Scientist: The target is a glyoxalase/bleomycin resistance protein/dioxygenase from Exiguobacterium: MKQIHHLCIQTTDYTASKTFYEHLGFELVQESPDFHSRAFNSWLKLGDFYIELQTNKVDETLTSYTKHTAGPVHFALYVDDLQAEVARLEQLGIPFLPKHGGNIYFVVDGHLSKLKAPEGTIIELRDTWTIKE

The starting binder is an antibody Fv: VH: EVQLQESGPSLVKPSQTLSLTCSVTGDSLGSDYLSWIRKFPGNKLEYMGYIEEDDDTDYHPSLKSRISITRDTSKNQHYLQLSSVTTEDTATYYCANLVKQYWGEGTLVTVSA VL: DIVLTQSPATLSVTPGDSVSLSCRASQSIGVFLHWYQQKSHESPRLLIKYTKQRLSGIPSRFSGSGSGTDFTLSINSVETEDFGMYFCQQRDQTPYTFGGGTKLEIK

Predicted complex (target, then binder):
């Protein structure tokens, strides 16, 4: 059996990124300062999924996210009460990427919302689990 | 304070193109997400479409063949064009940032021979 | 398209009365219904989003309820500044549509 274990995310603002993922319900389970030339390498958990959150190595420069880069575009979280979760995150001041003049919008057979993390990662929130085959 | 203001001709002849400008002023990102809404005689509202910061647009299906929403970020302006108008297009036209709830004052456009 | 039917078309009331405005959807829209107010010579103003979430600065005399196909905007103790048009809007599916409005007027 194979199972998705984690996503590795680099940031130049560790505290802002950590706080952002904690607001989404991730729990910090390990924090390693001064890890292999990085100021921090940490693990956050939500259900059976981990984020490995790390700063860049001290002698490396990260390039900014662009939506024209091939590869990962976003990852998604299922939420059973999307409007309540969006309302909560709005109150916390989380940046959204709205469409159709709103933070929640219809796509095919459900609703989506998209967030922008401090390091530039796009997080999709969705209220439908099943992708119709 | 963010302010939106519609401008353009108040009278347009049938078969012509209706063209409106929405000017955005203030210290906000109000020009990043702009929708157009119109109110017909008899108080019926219609969501016409929007443009977002990467110039992606979405239009009401009934208008899709006749509508164009564009912007000029250097002038902080958004534009509505509606081609082949008829008297059924007589309405008050609003531009709005529906995320932050900033609305223009609206401009009445009458389509009449 | 999802049709929203507002009733009554006109409500004539005296300041201090409490009123309920109805919005009915042609199919279930969950809780994805907004309420707007538009006074004479003003732009629309969002009062309530997602059925019952009152926006900041909206007086507590405004409240919303319902789900599915039947929705209500309630105004407890109408004030003189409340007279005008009230519209519901659904945002469950595109195209996002508005109801035909209820006029709240002085008796």
């Amino acid at each position: 059996m194979k199972q998705i274990h984690h996503l590795c995310i680099q940031t130049t603002d560790y505290t802002a990124s950590k706080t952002f993922y904690e607001h989404l319900g991730f729990e910090l389970v390990q924090e390693s300062p001064d890890f292999h030339s990085r100021a921090f390498n940490s693990w956050l958990k939500l259900g059976d999924f981990y984020i490995e959150l790390q700063t860049n190595k001290v002698d490396e420069t990260l390039t900014s996210y662009t939506k024209h880069t091939a590869g990962p575009v976003h990852f998604a979280l299922y939420v059973d009460d999307l409007q309540a979760e969006v309302a909560r995150l709005e109150q916390l001041g989380i940046p959204f990427l709205p469409k159709h003049g709103g933070n929640i919008y219809f796509v095919v057979d459900g609703h989506l919302s998209k967030l922008k993390a401090p390091e530039g990662t796009i997080i999709e929130l969705r209220d439908t689990w099943t992708i119709k085959e | 304070e963010v302010q939106l203001q519609e401008s353009g001709p108040s009278l347009v002849k049938p078969s012509q193109t209706l063209s409106l400008t929405c000017s955005v002023t203030g210290d906000s990102l109000g020009s990043d997400y702009l929708s157009w809404i119109r109110k017909f005689p008899g108080n019926k509202l219609e969501y016409m479409g929007y443009i977002e910061e990467d110039d992606d647009t979405d239009y009401h299906p009934s208008l899709k063949s006749r509508i164009s929403i564009t912007r000029d970020t250097s002038k902080n302006q958004h534009y509505l064009q509606l081609s082949s108008v008829t008297t059924e297009d007589t309405a008050t036209y609003y531009c709005a940032n529906l995320v932050k709830q900033y609305w223009g004052e609206g401009t009445l456009v009458t389509v009449s021979a | 398209d999802i049709v929203l039917t507002q009733s009554p078309a006109t409500l004539s009331v005296t300041p201090g009365d409490s009123v309920s405005l109805s919005c009915r959807a042609s199919q279930s829209i969950g809780v994805f219904l907004h309420w707007y107010q538009q006074k004479s010579h003003e732009s629309p103003r969002l009062l309530i989003k997602y059925t019952k979430q009152r926006l900041s600065g909206i007086p507590s005399r405004f409240s919303g309820s319902g789900s599915g196909t039947d929705f209500t905007l309630s105004i407890n103790s109408v004030e003189t500044e409340d007279f005008g048009m009230y519209f519901c809007q659904q945002r469950d599916q595109t195209p996002y549509t508005f109801g035909g409005g209820t006029k709240l007027e002085i008796k």

Where do they meet?

Colleague: Mostly along the target's loop from Pro98 to Ile104, with Phe106 and His111 on strands, Gln83 and Glu90 in a helix, and Lys67 in another loop. Binder residues carry a heavy-chain or light-chain label, numbered sequentially along each chain; unlabelled residues are the target's. All structures and binding effects here are predicted, not measured. Each mutant is compared with the template, the best design so far.

Scientist: How does light-chain T94Q alter recognition of the target?

Colleague: Predicted recognition is unchanged. The threonine in CDR-L3 only grazes His100 and Phe106. The longer glutamine packs against His100 and hydrogen-bonds to it, but with no evident benefit, so the template stays.

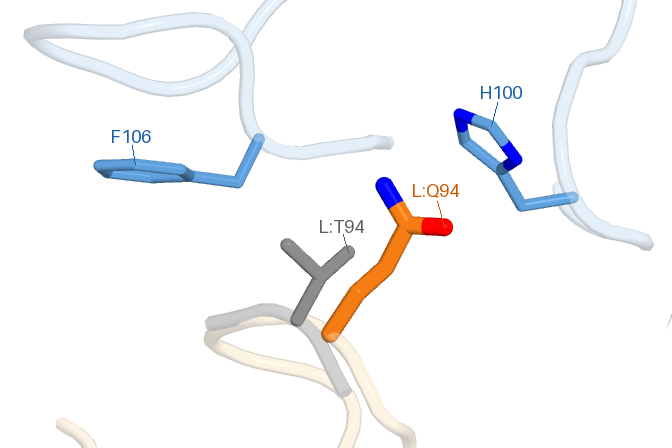
Light-chain T94Q beside His100 and Phe106, with the old side chain gray, the new one orange and target residues blue. Throughout, dashed lines are the polar contacts of just the one model drawn; only those that persist from model to model count as bonds in the text.

Scientist: Hypothetically, would light-chain F32W with Q53L make binding worse or better?

Colleague: Worse, by prediction. In CDR-L1, tryptophan keeps phenylalanine's packing on His111, hydrogen-bonds to it, and reaches Gln83 and Ile104. The CDR-L2 leucine, like the glutamine, just brushes Gln83 and Ala87. However, heavy-chain Val99 leaves Gly101, and light-chain Tyr96 loses its bond to the Phe106 backbone. The larger ring may shift its neighbours, though either substitution could be responsible.

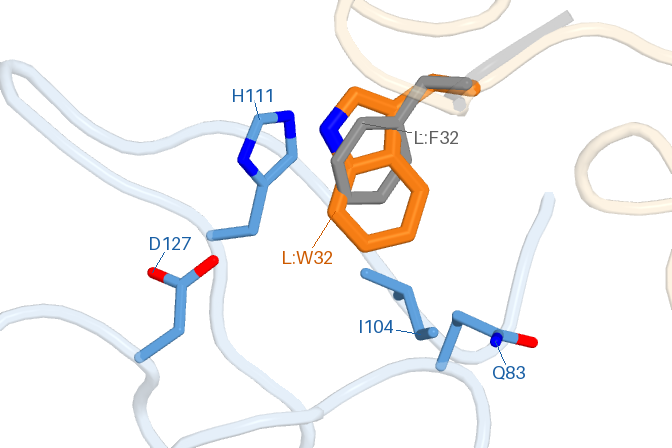
Light-chain F32W with Gln83, Ile104, His111 and Asp127.

Scientist: Tighter or looser binding after heavy-chain E52L and light-chain Y50S?

Colleague: Looser, the prediction says. The CDR-H2 glutamate forms a salt bridge with Lys99, and the CDR-L2 tyrosine rests on Gln83 and Ile104. The mutant cannot be placed reliably on the target, so its contacts are unknown. Removing both a charge and a broad ring plausibly costs too much.

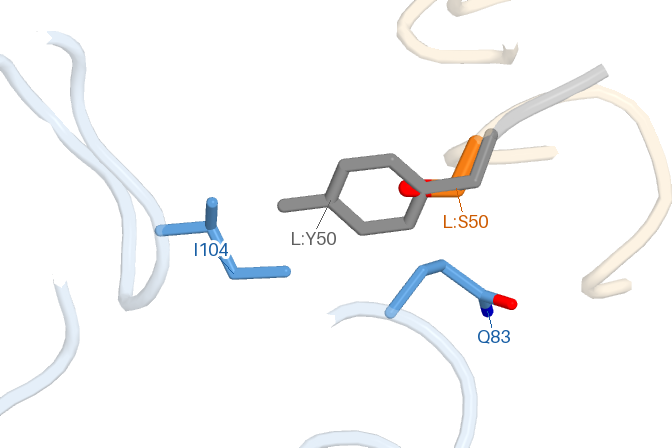
Light-chain Y50S with Gln83 and Ile104.

Scientist: Rate heavy-chain Y33V as positive, negative or null for affinity.

Colleague: Null is the expectation. The CDR-H1 tyrosine lies against Pro98, which the smaller valine hardly reaches. New packing of heavy-chain Glu52 on Lys99 and light-chain Phe32 on Ile104 may compensate. The template is unchanged.

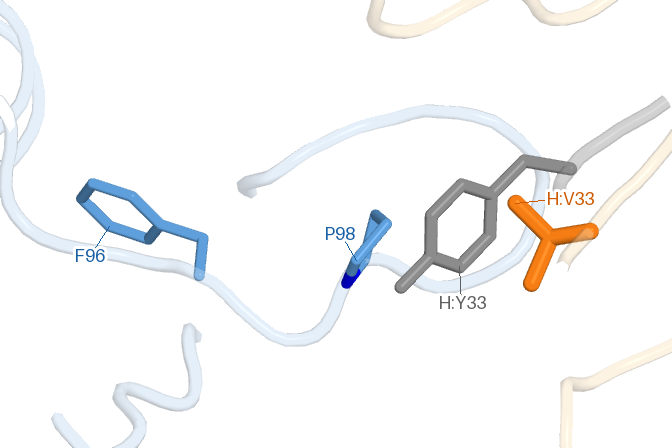
Heavy-chain Y33V near Phe96 and Pro98.

Scientist: Can the light-chain D92S and Q93R mutant out-bind the template?

Colleague: No, it is predicted to tie. In CDR-L3, serine keeps the backbone hydrogen bond to His111 but loses the one from aspartate's side chain. Arginine packs on Phe106, as glutamine does. Light-chain Phe32 gains Ile104, while heavy-chain Asp54 stops packing on Lys67 and light-chain Tyr96 loses its Phe106 bond.

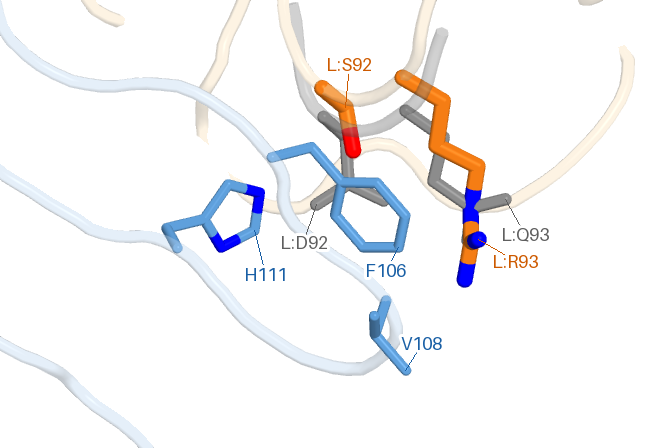
Light-chain D92S and Q93R with Phe106, Val108 and His111.

Scientist: How does light-chain Q93R alone alter recognition?

Colleague: Predicted recognition improves, and this becomes the template. Arginine still lies on Phe106, where its long chain and flat, charged tip may suit an aromatic ring. Light-chain Phe32 gains Gln83 and Ile104, and light-chain Gln53 bonds to the Gln83 backbone, although the backbone bonds involving His111 and Phe106 go. The preceding tie suggests that light-chain D92S cancels this benefit.

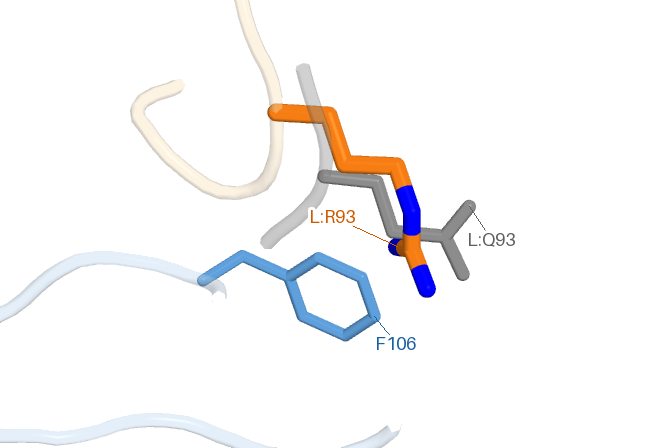
Light-chain Q93R beside Phe106.

Scientist: Would heavy-chain D54W with light-chain D92H make binding worse or better?

Colleague: Worse, as modelled. The CDR-H2 tryptophan keeps aspartate's packing on Lys67 but cannot form its salt bridge. Histidine preserves the His111 hydrogen bond and adds packing on Phe106. Light-chain Tyr96 gains a bond to His100, while light-chain Arg91 loses one to Gly101. Two acidic groups disappear together, so their costs cannot be separated.

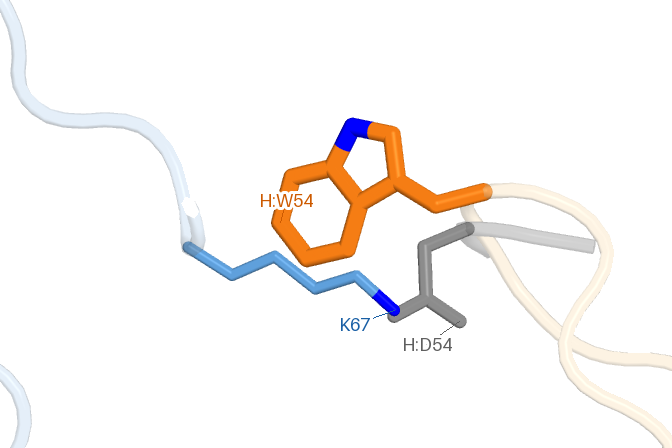
Heavy-chain D54W beside Lys67.

Scientist: Tighter or looser after light-chain Q53W and Y96Q?

Colleague: Predicted to be looser. Tryptophan trades a bond to the Gln83 backbone for packing and a bond to its side chain. In CDR-L3, glutamine replaces the ring lying on His100 with a hydrogen bond to that residue's backbone, while heavy-chain Tyr47 and light-chain Arg91 both lose theirs. Disturbing the surroundings of His100 is a plausible cause.

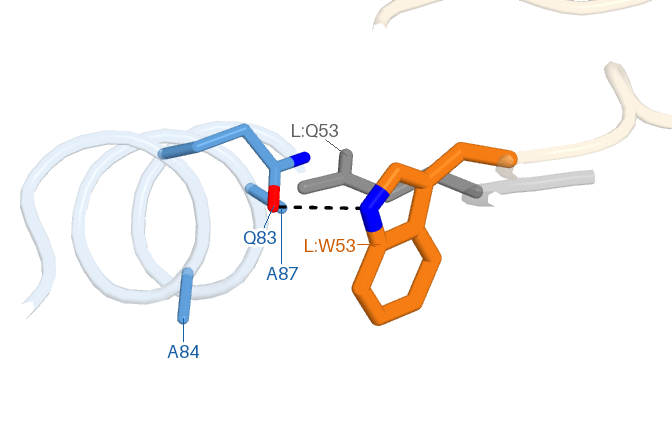
Light-chain Q53W with Gln83, Ala84 and Ala87.

Scientist: How would you rate light-chain R93P for affinity?

Colleague: Negative, most likely, going by the prediction. Arginine covers Phe106, whereas proline makes no lasting contact with the target. It is probably too short to reach the ring, and it may also constrain CDR-L3.

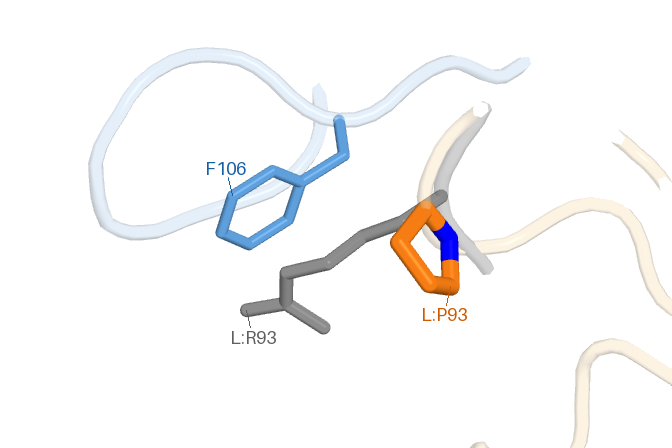
Light-chain R93P near Phe106.

Scientist: Can light-chain R91S with D92E out-bind the template?

Colleague: No, they come out level in the prediction, and the template stays. Serine gives up arginine's hydrogen bonds to the backbones of His100 and Gly101. Glutamate keeps aspartate's charge and its bond to His111, and heavy-chain Val99 picks up Asn103. The arginine's bonds therefore look dispensable, unless the other changes make up for them.

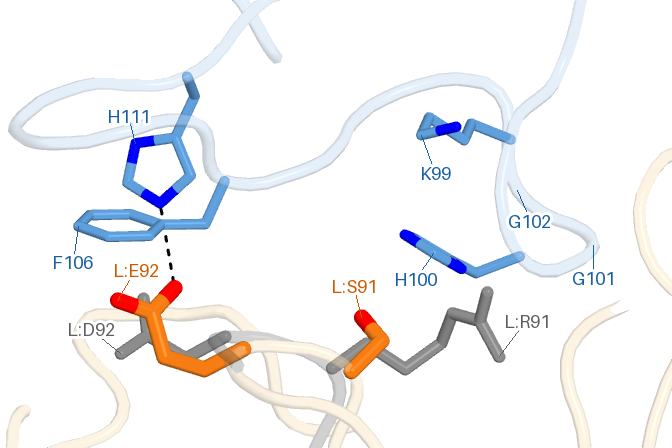
Light-chain R91S and D92E with Lys99 to Gly102, Phe106 and His111.

Scientist: How do heavy-chain Y33D and light-chain Y50R alter recognition?

Colleague: Modelled recognition worsens. Aspartate exchanges packing on Pro98 for bonds to the His100 and Gly101 backbones. Arginine keeps tyrosine's contacts with Gln83 and Ile104 and adds a salt bridge to Glu90. Other hydrogen bonds form, but light-chain Phe32 and Gln53 both lose Gln83. The new polar contacts may not repay the cost of shedding water and removing two rings.

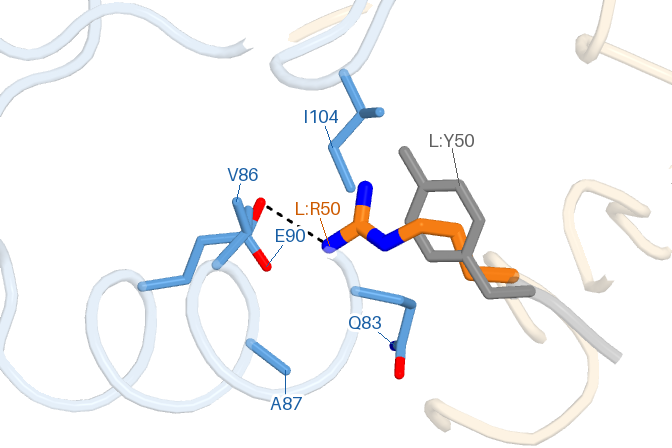
Light-chain Y50R with Gln83, Val86, Ala87, Glu90 and Ile104.

Scientist: Would light-chain Y50L make binding worse or better?

Colleague: Worse is the expectation. Tyrosine spans Gln83 and Ile104, but leucine reaches only Gln83. Light-chain Gln53 and Arg91 also lose their bonds to the Gln83 and Gly101 backbones. This single substitution suggests that being hydrophobic is not enough here, and that the ring's shape and reach matter.

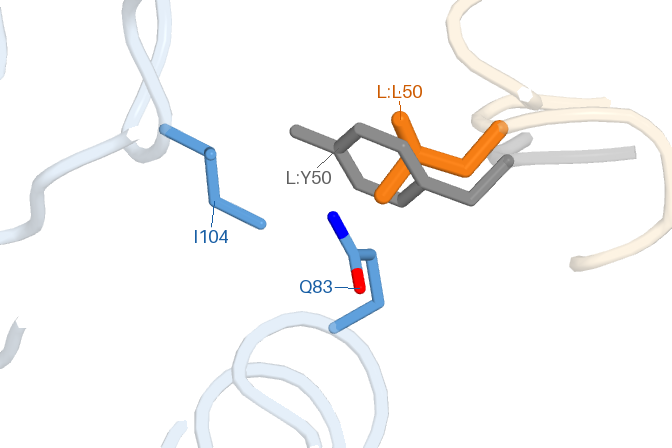
Light-chain Y50L with Gln83 and Ile104.

Scientist: Tighter or looser after light-chain V31T and F32Y?

Colleague: Tighter, as computed, and both enter the template. Threonine is about valine's size, but its hydroxyl turns packing on Gln83 into a hydrogen bond. Tyrosine keeps phenylalanine's contacts with Gln83, Ile104 and His111, and light-chain Asp92 regains its backbone bond to His111. Adding polarity with little change of shape seems to suit this partly polar patch, though the credit belongs to the pair.

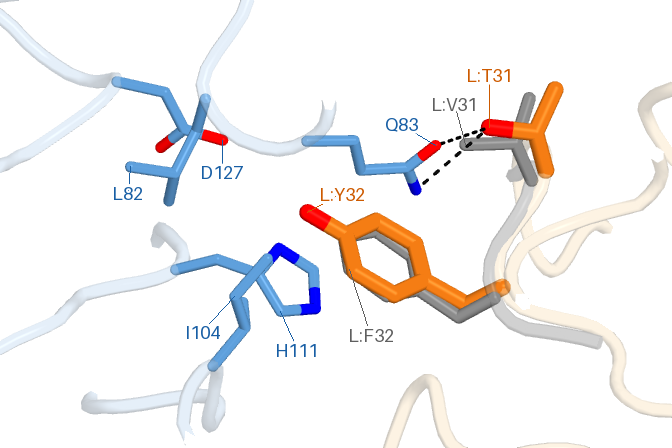
Light-chain V31T and F32Y with Leu82, Gln83, Ile104, His111 and Asp127.

Scientist: Rate heavy-chain S35D with light-chain R91A for affinity.

Colleague: Positive, most likely, according to the prediction, and this mutant becomes the template. The CDR-H1 serine scarcely meets Gly101, while aspartate hydrogen-bonds to its backbone. Alanine gives up arginine's bond to His100 and has no stable contact. Heavy-chain Tyr33 now packs on Gly101 and bonds to it, and heavy-chain Tyr47 swaps its His100 bond for packing. Perhaps removing the bulky arginine lets the target loop settle against the aspartate, but neither substitution appears alone.

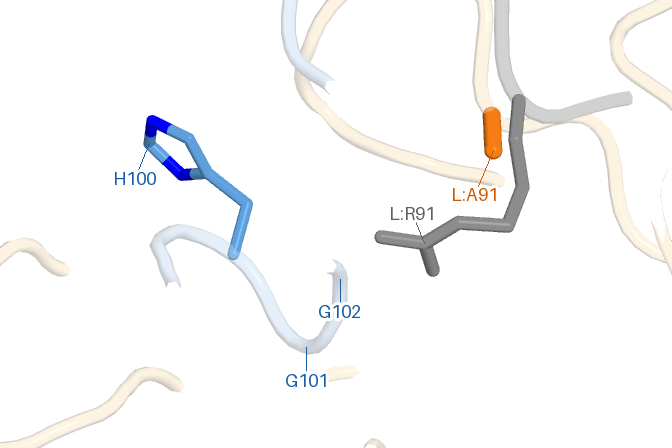
Light-chain R91A with His100, Gly101 and Gly102.

Scientist: Can heavy-chain D54E with light-chain R93F out-bind the template?

Colleague: No, it is predicted to fall short. The longer glutamate still packs on Lys67 and reaches His68 with a hydrogen bond, but its salt bridge passes to heavy-chain Glu52. Phenylalanine packs on Phe106, as arginine does. The contacts do not clearly explain the decline.

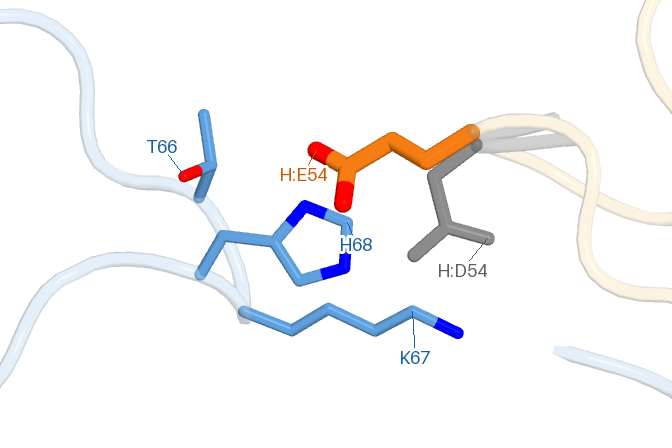
Heavy-chain D54E with Thr66, Lys67 and His68.

Scientist: How do heavy-chain D35E and light-chain D92R alter recognition?

Colleague: Recognition is expected to worsen. Glutamate keeps the Gly101 backbone bond, though packing on that glycine shifts from heavy-chain Tyr33 to heavy-chain Tyr47. Arginine packs on Phe106 and His111, but bonds to His111 through its backbone instead of its side chain. Either the extra length beside Gly101 or the charge reversal beside His111 could be the cost.

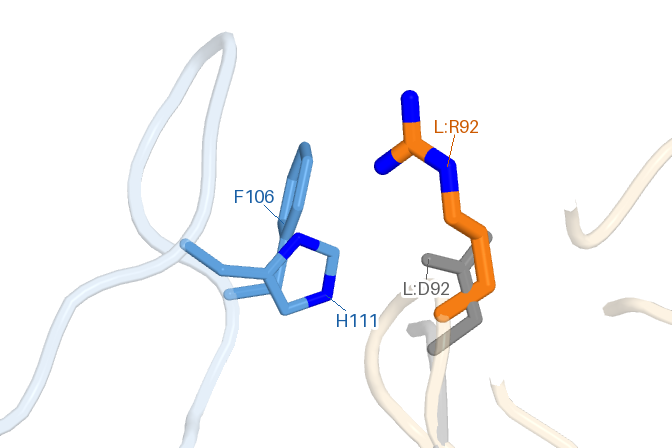
Light-chain D92R with Phe106 and His111.

Scientist: Would heavy-chain E52R with D54W make binding worse or better?

Colleague: Neither, by prediction, so the template stays. The salt bridges these positions make to Lys99 and Lys67 both go, and arginine brings a like charge close to Lys99. However, it also packs on that lysine and bonds to the Leu97 and Pro98 backbones, while tryptophan lies against Lys67 and Leu97. These contacts apparently offset the lost charge pairing.

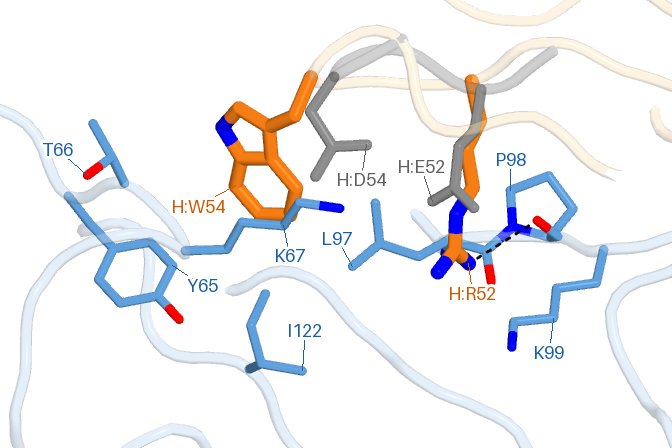
Heavy-chain E52R and D54W with Tyr65 to Lys67, Leu97 to Lys99 and Ile122.

Scientist: Which design is best overall?

Colleague: The one carrying heavy-chain S35D and light-chain V31T, F32Y, R91A and Q93R. It is predicted to bind far better than the starting antibody, with a confidently modelled interface. Its sequence is: VH: EVQLQESGPSLVKPSQTLSLTCSVTGDSLGSDYLDWIRKFPGNKLEYMGYIEEDDDTDYHPSLKSRISITRDTSKNQHYLQLSSVTTEDTATYYCANLVKQYWGEGTLVTVSA VL: DIVLTQSPATLSVTPGDSVSLSCRASQSIGTYLHWYQQKSHESPRLLIKYTKQRLSGIPSRFSGSGSGTDFTLSINSVETEDFGMYFCQQADRTPYTFGGGTKLEIK

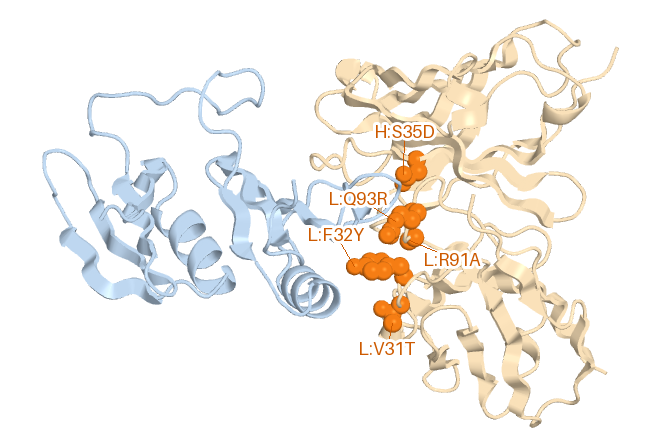
The final complex, with the target pale blue, the binder pale orange and side chains that differ from the start as orange spheres.

Scientist: So what does this target want from a binder?

Colleague: The predictions favor a close fit around the loop from Pro98 to Gly102. Heavy-chain Tyr47 and Tyr50 and light-chain Tyr96 surround His100, while heavy-chain Tyr33 and Asp35 bond to the loop's backbone. That aspartate is favored together with a small residue at light-chain 91.

Across Gln83, Ile104 and His111, they favor tyrosines at light-chain 32 and 50, with threonine at light-chain 31 bonding to Gln83. Phe106 suits arginine at light-chain 93, and His111 seems to prefer an acidic side chain at light-chain 92. Acidic CDR-H2 residues complement Lys67, Lys99 and Lys116, though packing and backbone bonds can replace some of those bridges.

The clearest things to avoid are leucine at light-chain 50 and proline at light-chain 93. Trading interface rings for polar side chains also looks risky, on evidence from paired substitutions, and an extra hydrogen bond or salt bridge does not ensure better predicted binding.